User: The target is an HTH luxR-type domain-containing protein from Chryseobacterium.

Target sequence: MEERDLLILKCLANGLQINEIALSLQKENGISVSISTIEKRLNVIRKQFGAKTLFQLGIILKKKIYFRLPS

Starting binder: SEENEKEIIEVIKVAQQVLKQAEKQVDIYKKAKKKGKKLSKEELEEDAKLLEEFLADFLEFVKKRKNGNKEIDKTVKEIKRRFEKIIKAIREL

Backbone model:
């Protein structure tokens, strides 16, 4: 999993919407990435975690980050 | 201990974020239902189970770090009540 993907997932776990993720990556990390690219990456990652929606993915990620639970 | 209290406060904030997102998600489902969209019962049950699992993990995390702080205990009880309410609301959609 690429570093950019991890930054996207951290943003999602913190409750940011996709447009807010794009702004945060540019502002905080100097990474310019389109909303469309973020959507495509999240769709691939969502399926890898077995989530049907970004809402489900957000819950799964929060559990992993804050409770240190295996996937 | 003071470290345990700090860790509980952190996960309280996370649980409150989950509740806000879940309440927003229920509103989205209710609006879609009013517009005639048929909701996926499988997706709703998956949402409910994920929230139940999160609540169970949250309560276990707090239990292991119990420190006797009455304000924290009160907050945890309210969070549990809100989770139970939203889970019931999802399953009744």
């Amino acid at each position: 999993m690429e570093e950019r993907d991890l930054l996207i997932l951290k943003c999602l776990a913190n409750g940011l919407q996709i447009n807010e993720i794009a702004l945060s990556l540019q502002k905080e990390n100097g990474i310019s990435v389109s909303i469309s690219t973020i959507e495509k990456r999240l769709n691939v990652i969502r399926k890898q975690f077995g989530a049907k929606t970004l809402f489900q993915l957000g819950i799964i990620l929060k559990k992993k980050i804050y409770f240190r639970l295996p996937s | 201990s003071e470290e345990n209290e700090k860790e509980i406060i952190e996960v309280i904030k996370v649980a409150q974020q989950v509740l806000k997102q879940a309440e927003k998600q229920v509103d989205i489902y209710k609006k879609a239902k009013k517009k005639g969209k048929k909701l996926s019962k499988e997706e709703l049950e998956e949402d409910a189970k994920l929230l139940e699992e999160f609540l169970a993990d949250f309560l276990e995390f707090v239990k292991k770090r119990k420190n006797g702080n009455k304000e924290i205990d009160k907050t945890v009880k309210e969070i549990k009540r809100r989770f139970e309410k939203i889970i019931k609301a999802i399953r009744e959609l």

All structures and binding effects here are computed, with nothing measured in an assay.

The first trial is K6E, at a binder helix 1 position with no steady target contact. Is it bad news for binding?

Reply: No, the prediction is neutral. E6 also stays clear of the target, probably why reversing the charge matters little. The starting design remains the running best.

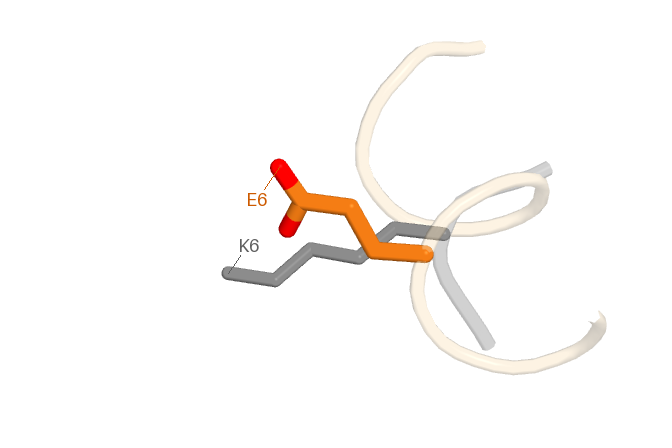
K6E, with no target residue near enough to draw; close-ups show old side chains gray, new ones orange and target residues blue. Here and below, any dashes link polar atoms that lie close in one sampled model; the text follows the consensus of the predictions, so the two can differ.

User: The binder's A22, in helix 1, rests against target F55. How does A22S look?

Reply: Unremarkable, with predicted binding about unchanged. Serine keeps that contact, and is apparently small enough to fit.

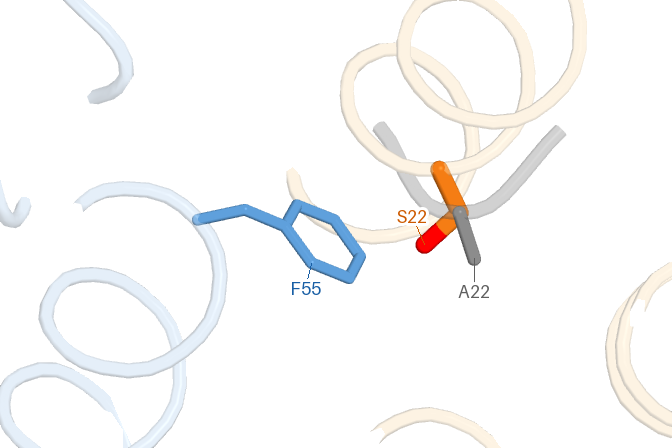
A22S beside target F55.

User: E10, in the same helix, touches target Y66. Would swapping the running best for E10K improve binding?

Reply: No, it is modelled as a lateral change. K10 has no lasting target contact, suggesting that the touch on Y66 contributes little.

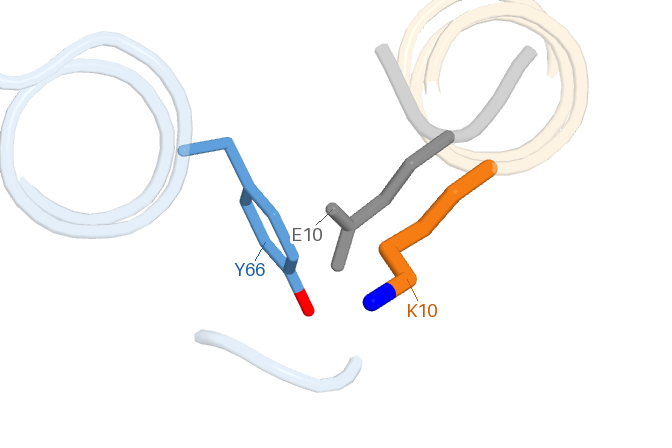
E10K with target Y66.

User: In binder helix 2, D57 forms a salt bridge with target K63 and touches target F67 and L69. If built, would D57L beat the running best?

Reply: Most likely, yes: predicted binding improves, and D57L is carried forward. Leucine gives up the salt bridge and lies against K63 and F67. An aromatic ring and lysine's hydrocarbon stem probably suit a nonpolar neighbor better than a carboxylate, which is costly to take out of water.

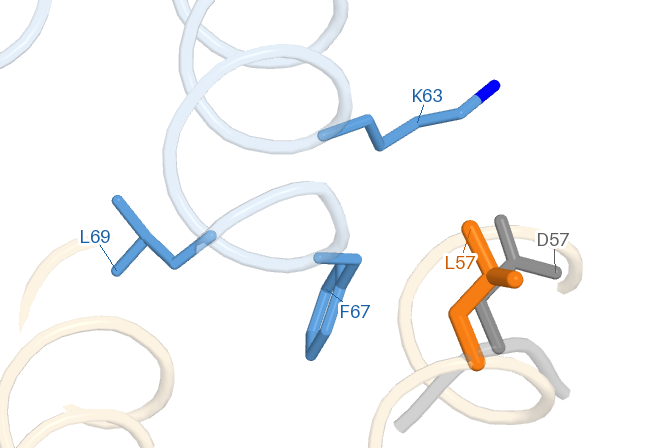
D57L among target K63, F67 and L69.

User: L51, also in helix 2, now contacts target F55 and I59. Is L51A bad news?

Reply: Yes, predicted binding suffers badly. Alanine only grazes I59. New contacts elsewhere, including binder V18 with target I59, do not compensate. Shortening the side chain probably leaves a gap in the hydrophobic center of the interface.

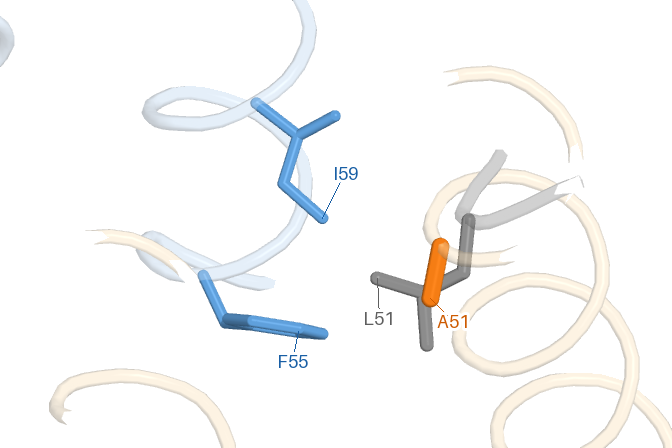
L51A with target F55 and I59.

User: How does L51R look, replacing that same leucine against target F55 and I59?

Reply: Very poor; predicted binding deteriorates sharply. No reliable bound arrangement emerges, so the new contacts are unknown. Arginine would plausibly bury a charge among nonpolar groups. Both mutations suggest this position needs hydrophobic bulk, and L51 stays.

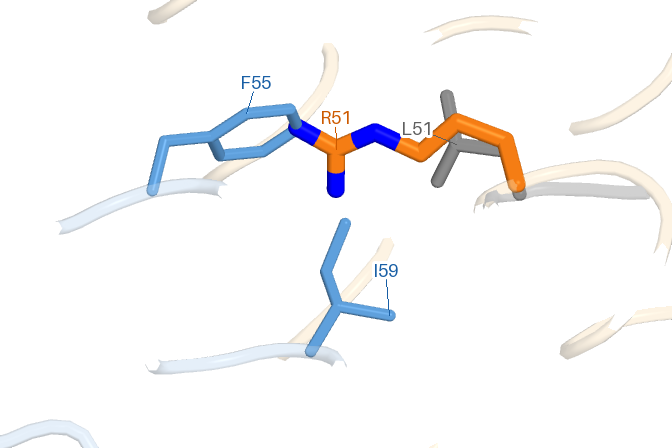
L51R laid onto the earlier design's pose, with target F55 and I59.

User: Back at the binder's A22, against target F55, would switching to A22L improve on the running best?

Reply: No, a large setback is predicted. Leucine still meets F55, and binder V18 reaches target I59, but binder Q21 and L51 lose F55, and binder E46 loses its hydrogen bond to target Q56. Since serine is tolerated, crowding is the likely problem.

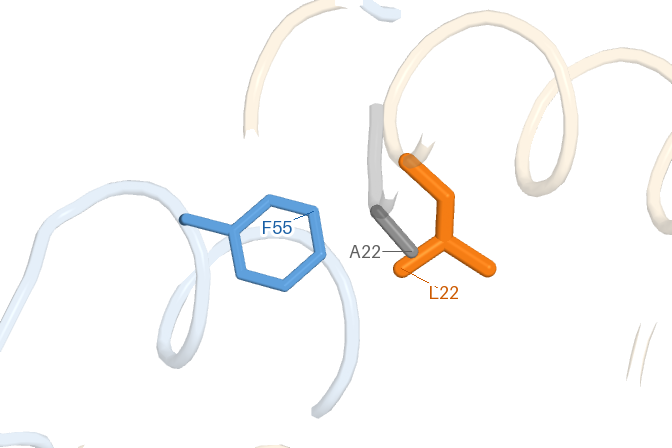
A22L next to target F55.

User: F61, in binder helix 2, sits against target F67. Assuming F61V were built, would it beat the running best?

Reply: Probably not; it is predicted to fall short. Valine still touches F67, so the contacts alone don't explain the drop. Its short, branched side chain may cover the ring less well, and valine is less favorable in helices.

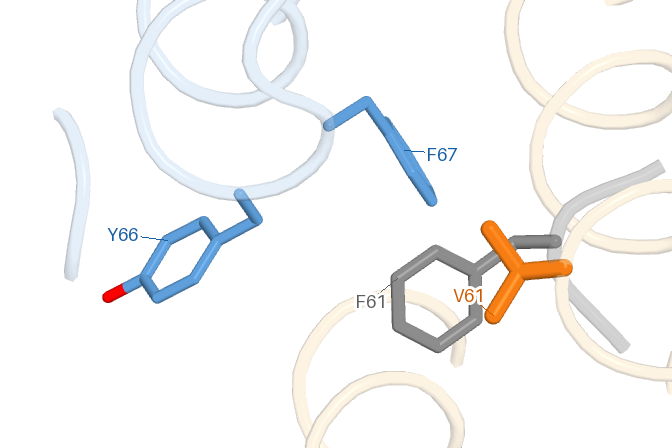
F61V near target Y66 and F67.

User: V18, in binder helix 1, leans on target K62. Does V18L spell trouble for binding?

Reply: No, good news: predicted binding rises, and V18L joins D57L in the running best. Leucine keeps K62 and reaches target I59, probably filling the hydrophobic center better.

The surroundings shift too. Binder Q17 gains a hydrogen bond to the backbone of target N14, and binder E43 meets target T53. Binder Q21 and L51 leave target F55, while binder F54 leaves I59.

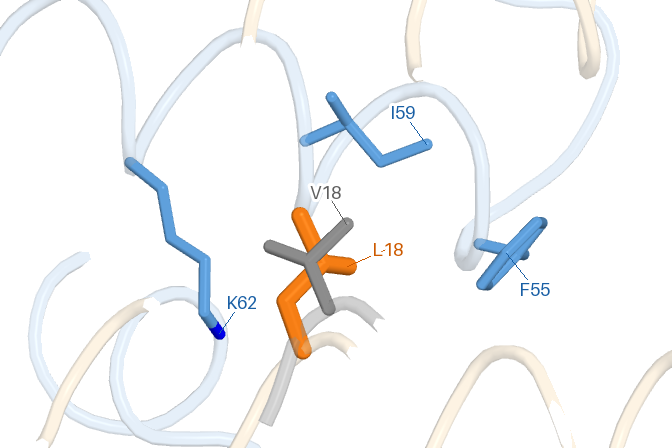
V18L with target F55, I59 and K62.

User: R65, in binder helix 2, makes no sustained contact with the target. How does R65N look?

Reply: Much the same in predicted binding. N65 stays off the target too. Binder E43 loses its touch on target T53, apparently at little cost.

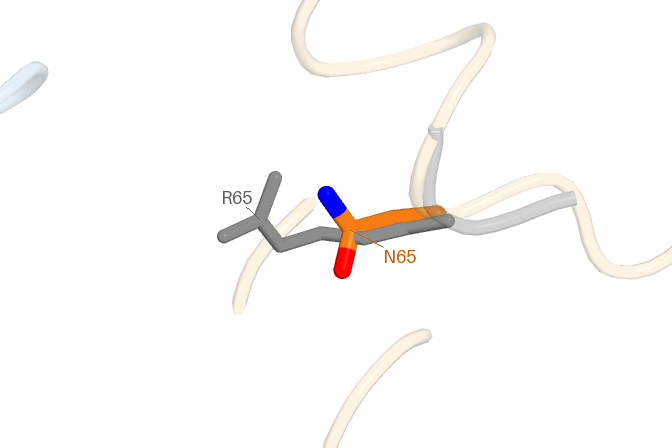
R65N, with no target residue close enough to show.

User: K66 lies in a binder loop, likewise without steady target contact. Would moving to K66P be an improvement?

Reply: No, the prediction is a sideways step. Proline forms no lasting contact, and binder E43 again leaves target T53. A loop presumably accommodates proline's rigid backbone more easily than the middle of a helix would.

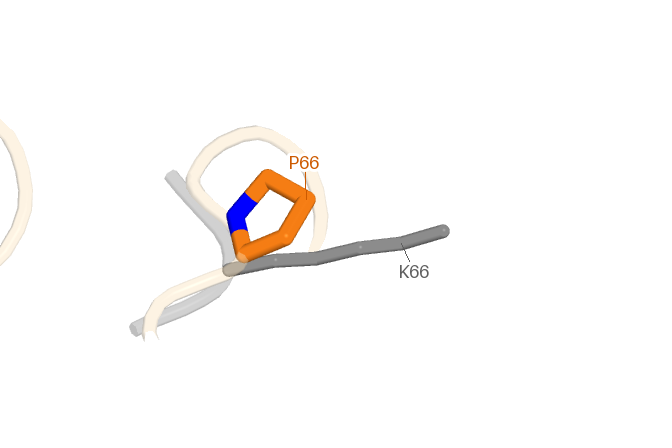
K66P, with no target residue within drawing range.

User: Returning to the binder's F61, against target F67, would F61K outdo the running best if built?

Reply: Probably not; they are predicted to be about even, so F61 stays. Lysine keeps the F67 contact and adds a hydrogen bond to the backbone of target Y66. Its long stem and new bond may make up for the ring in a way valine cannot, though F61V is assessed without V18L.

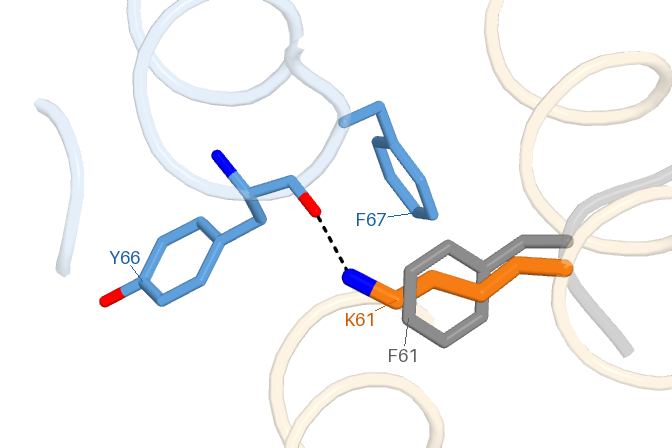
F61K alongside target Y66 and F67.

User: Q21, in binder helix 1, hydrogen-bonds to target K62. Is Q21E bad news?

Reply: No, it is expected to be neutral. Glutamate forms a salt bridge with K62 and touches target G15, while binder Q17 loses its hydrogen bond to the backbone of target N14. The gains and the loss may cancel.

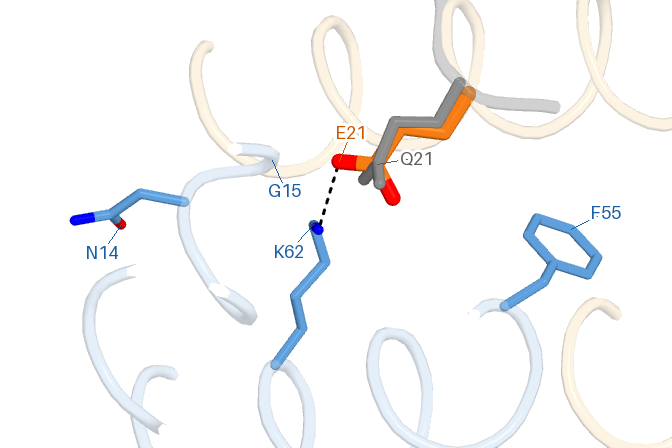
Q21E with target N14, G15, F55 and K62.

User: How does V14I look? That helix 1 valine nestles against target K62 and Y66.

Reply: Unremarkable, with modelled binding holding about level. Isoleucine keeps the same partners, and binder Q21 loses its hydrogen bond to K62. There seems to be room for the extra carbon but no net reward.

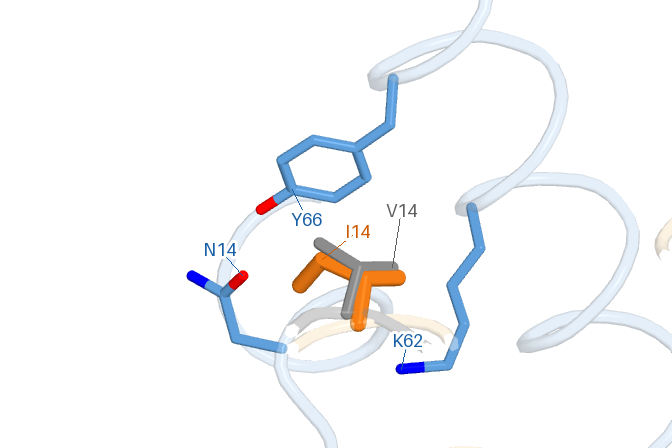
V14I with target N14, K62 and Y66.

User: D47, in binder helix 2, touches target F55 and hydrogen-bonds to target Q56. Would trading the running best for D47M help?

Reply: No, it is a predicted setback. Methionine keeps F55 but loses the bond to Q56. Binder E46 also loses its bond to Q56, binder Q21 its bond to target K62, and binder A22 its contact with F55.

Binder L18 and Q21 now touch F55, and binder E43 gains a backbone hydrogen bond with Q56, but these apparently cannot replace the original polar network.

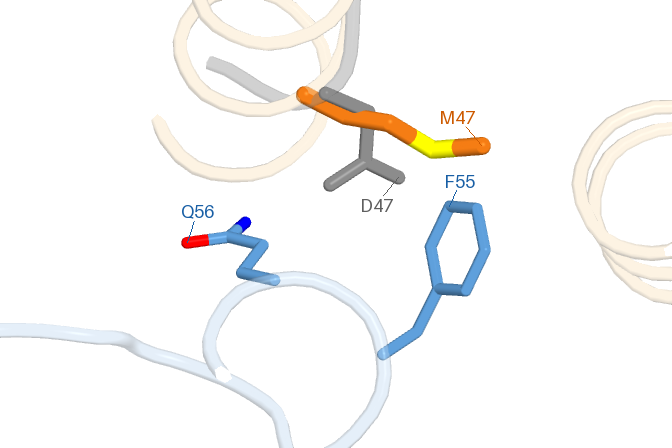
D47M beside target F55 and Q56.

User: Q17, in binder helix 1, touches target N14 and hydrogen-bonds to its backbone. If Q17V were built, would it beat the running best?

Reply: Probably not; the prediction has them roughly tied. Valine merely brushes target N14, G15 and K62, and binder E43 loses target T53. The glutamine's hydrogen bond therefore seems dispensable.

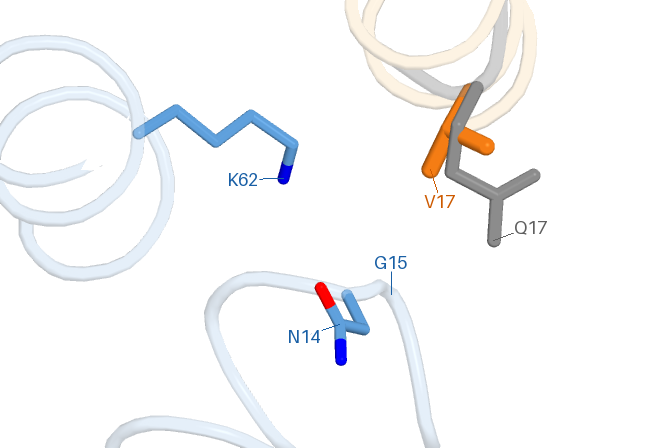
Q17V near target N14, G15 and K62.

User: Which design comes out best, and what does this target want from a binder?

Reply: The best carries D57L+V18L. It is predicted to bind far better than the start, with a confidently modelled interface.

Final binder: SEENEKEIIEVIKVAQQLLKQAEKQVDIYKKAKKKGKKLSKEELEEDAKLLEEFLALFLEFVKKRKNGNKEIDKTVKEIKRRFEKIIKAIREL

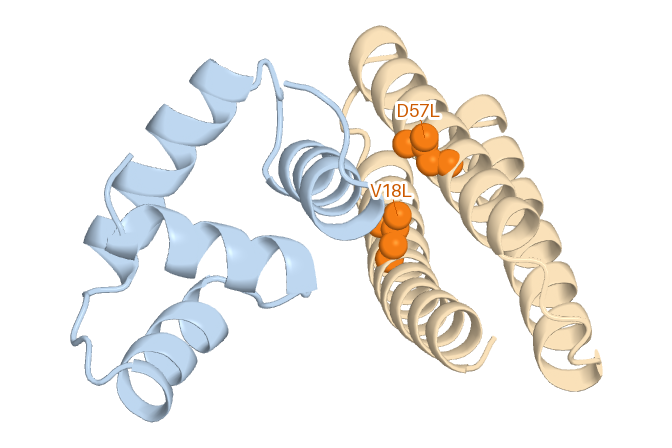
The whole final complex, with the target pale blue, the binder pale orange and side chains that differ from the start as orange spheres.

The predictions favor well-fitted hydrophobic side chains over target F55, I59 and F67 and the stems of target K62 and K63. Leucine suits binder positions 18, 51 and 57. Position 22 is best kept small, and position 61 accepts phenylalanine or lysine. Binder V11, F54 and F58 also cover F67, though no trial tests them.

Around that patch, the predictions favor keeping binder D47 hydrogen-bonded to target Q56. Salt bridges from binder E42 and E46 to target K52, and from binder E53 to target K63, persist but are also untested. Binder positions 6, 10, 14, 17, 21, 65 and 66 tolerate the mutations tried, without clear gain.

The changes to avoid, by these predictions, are shrinking or charging L51, putting bulk at 22, shortening F61 to valine, and trading the hydrogen bond of D47 for a nonpolar side chain.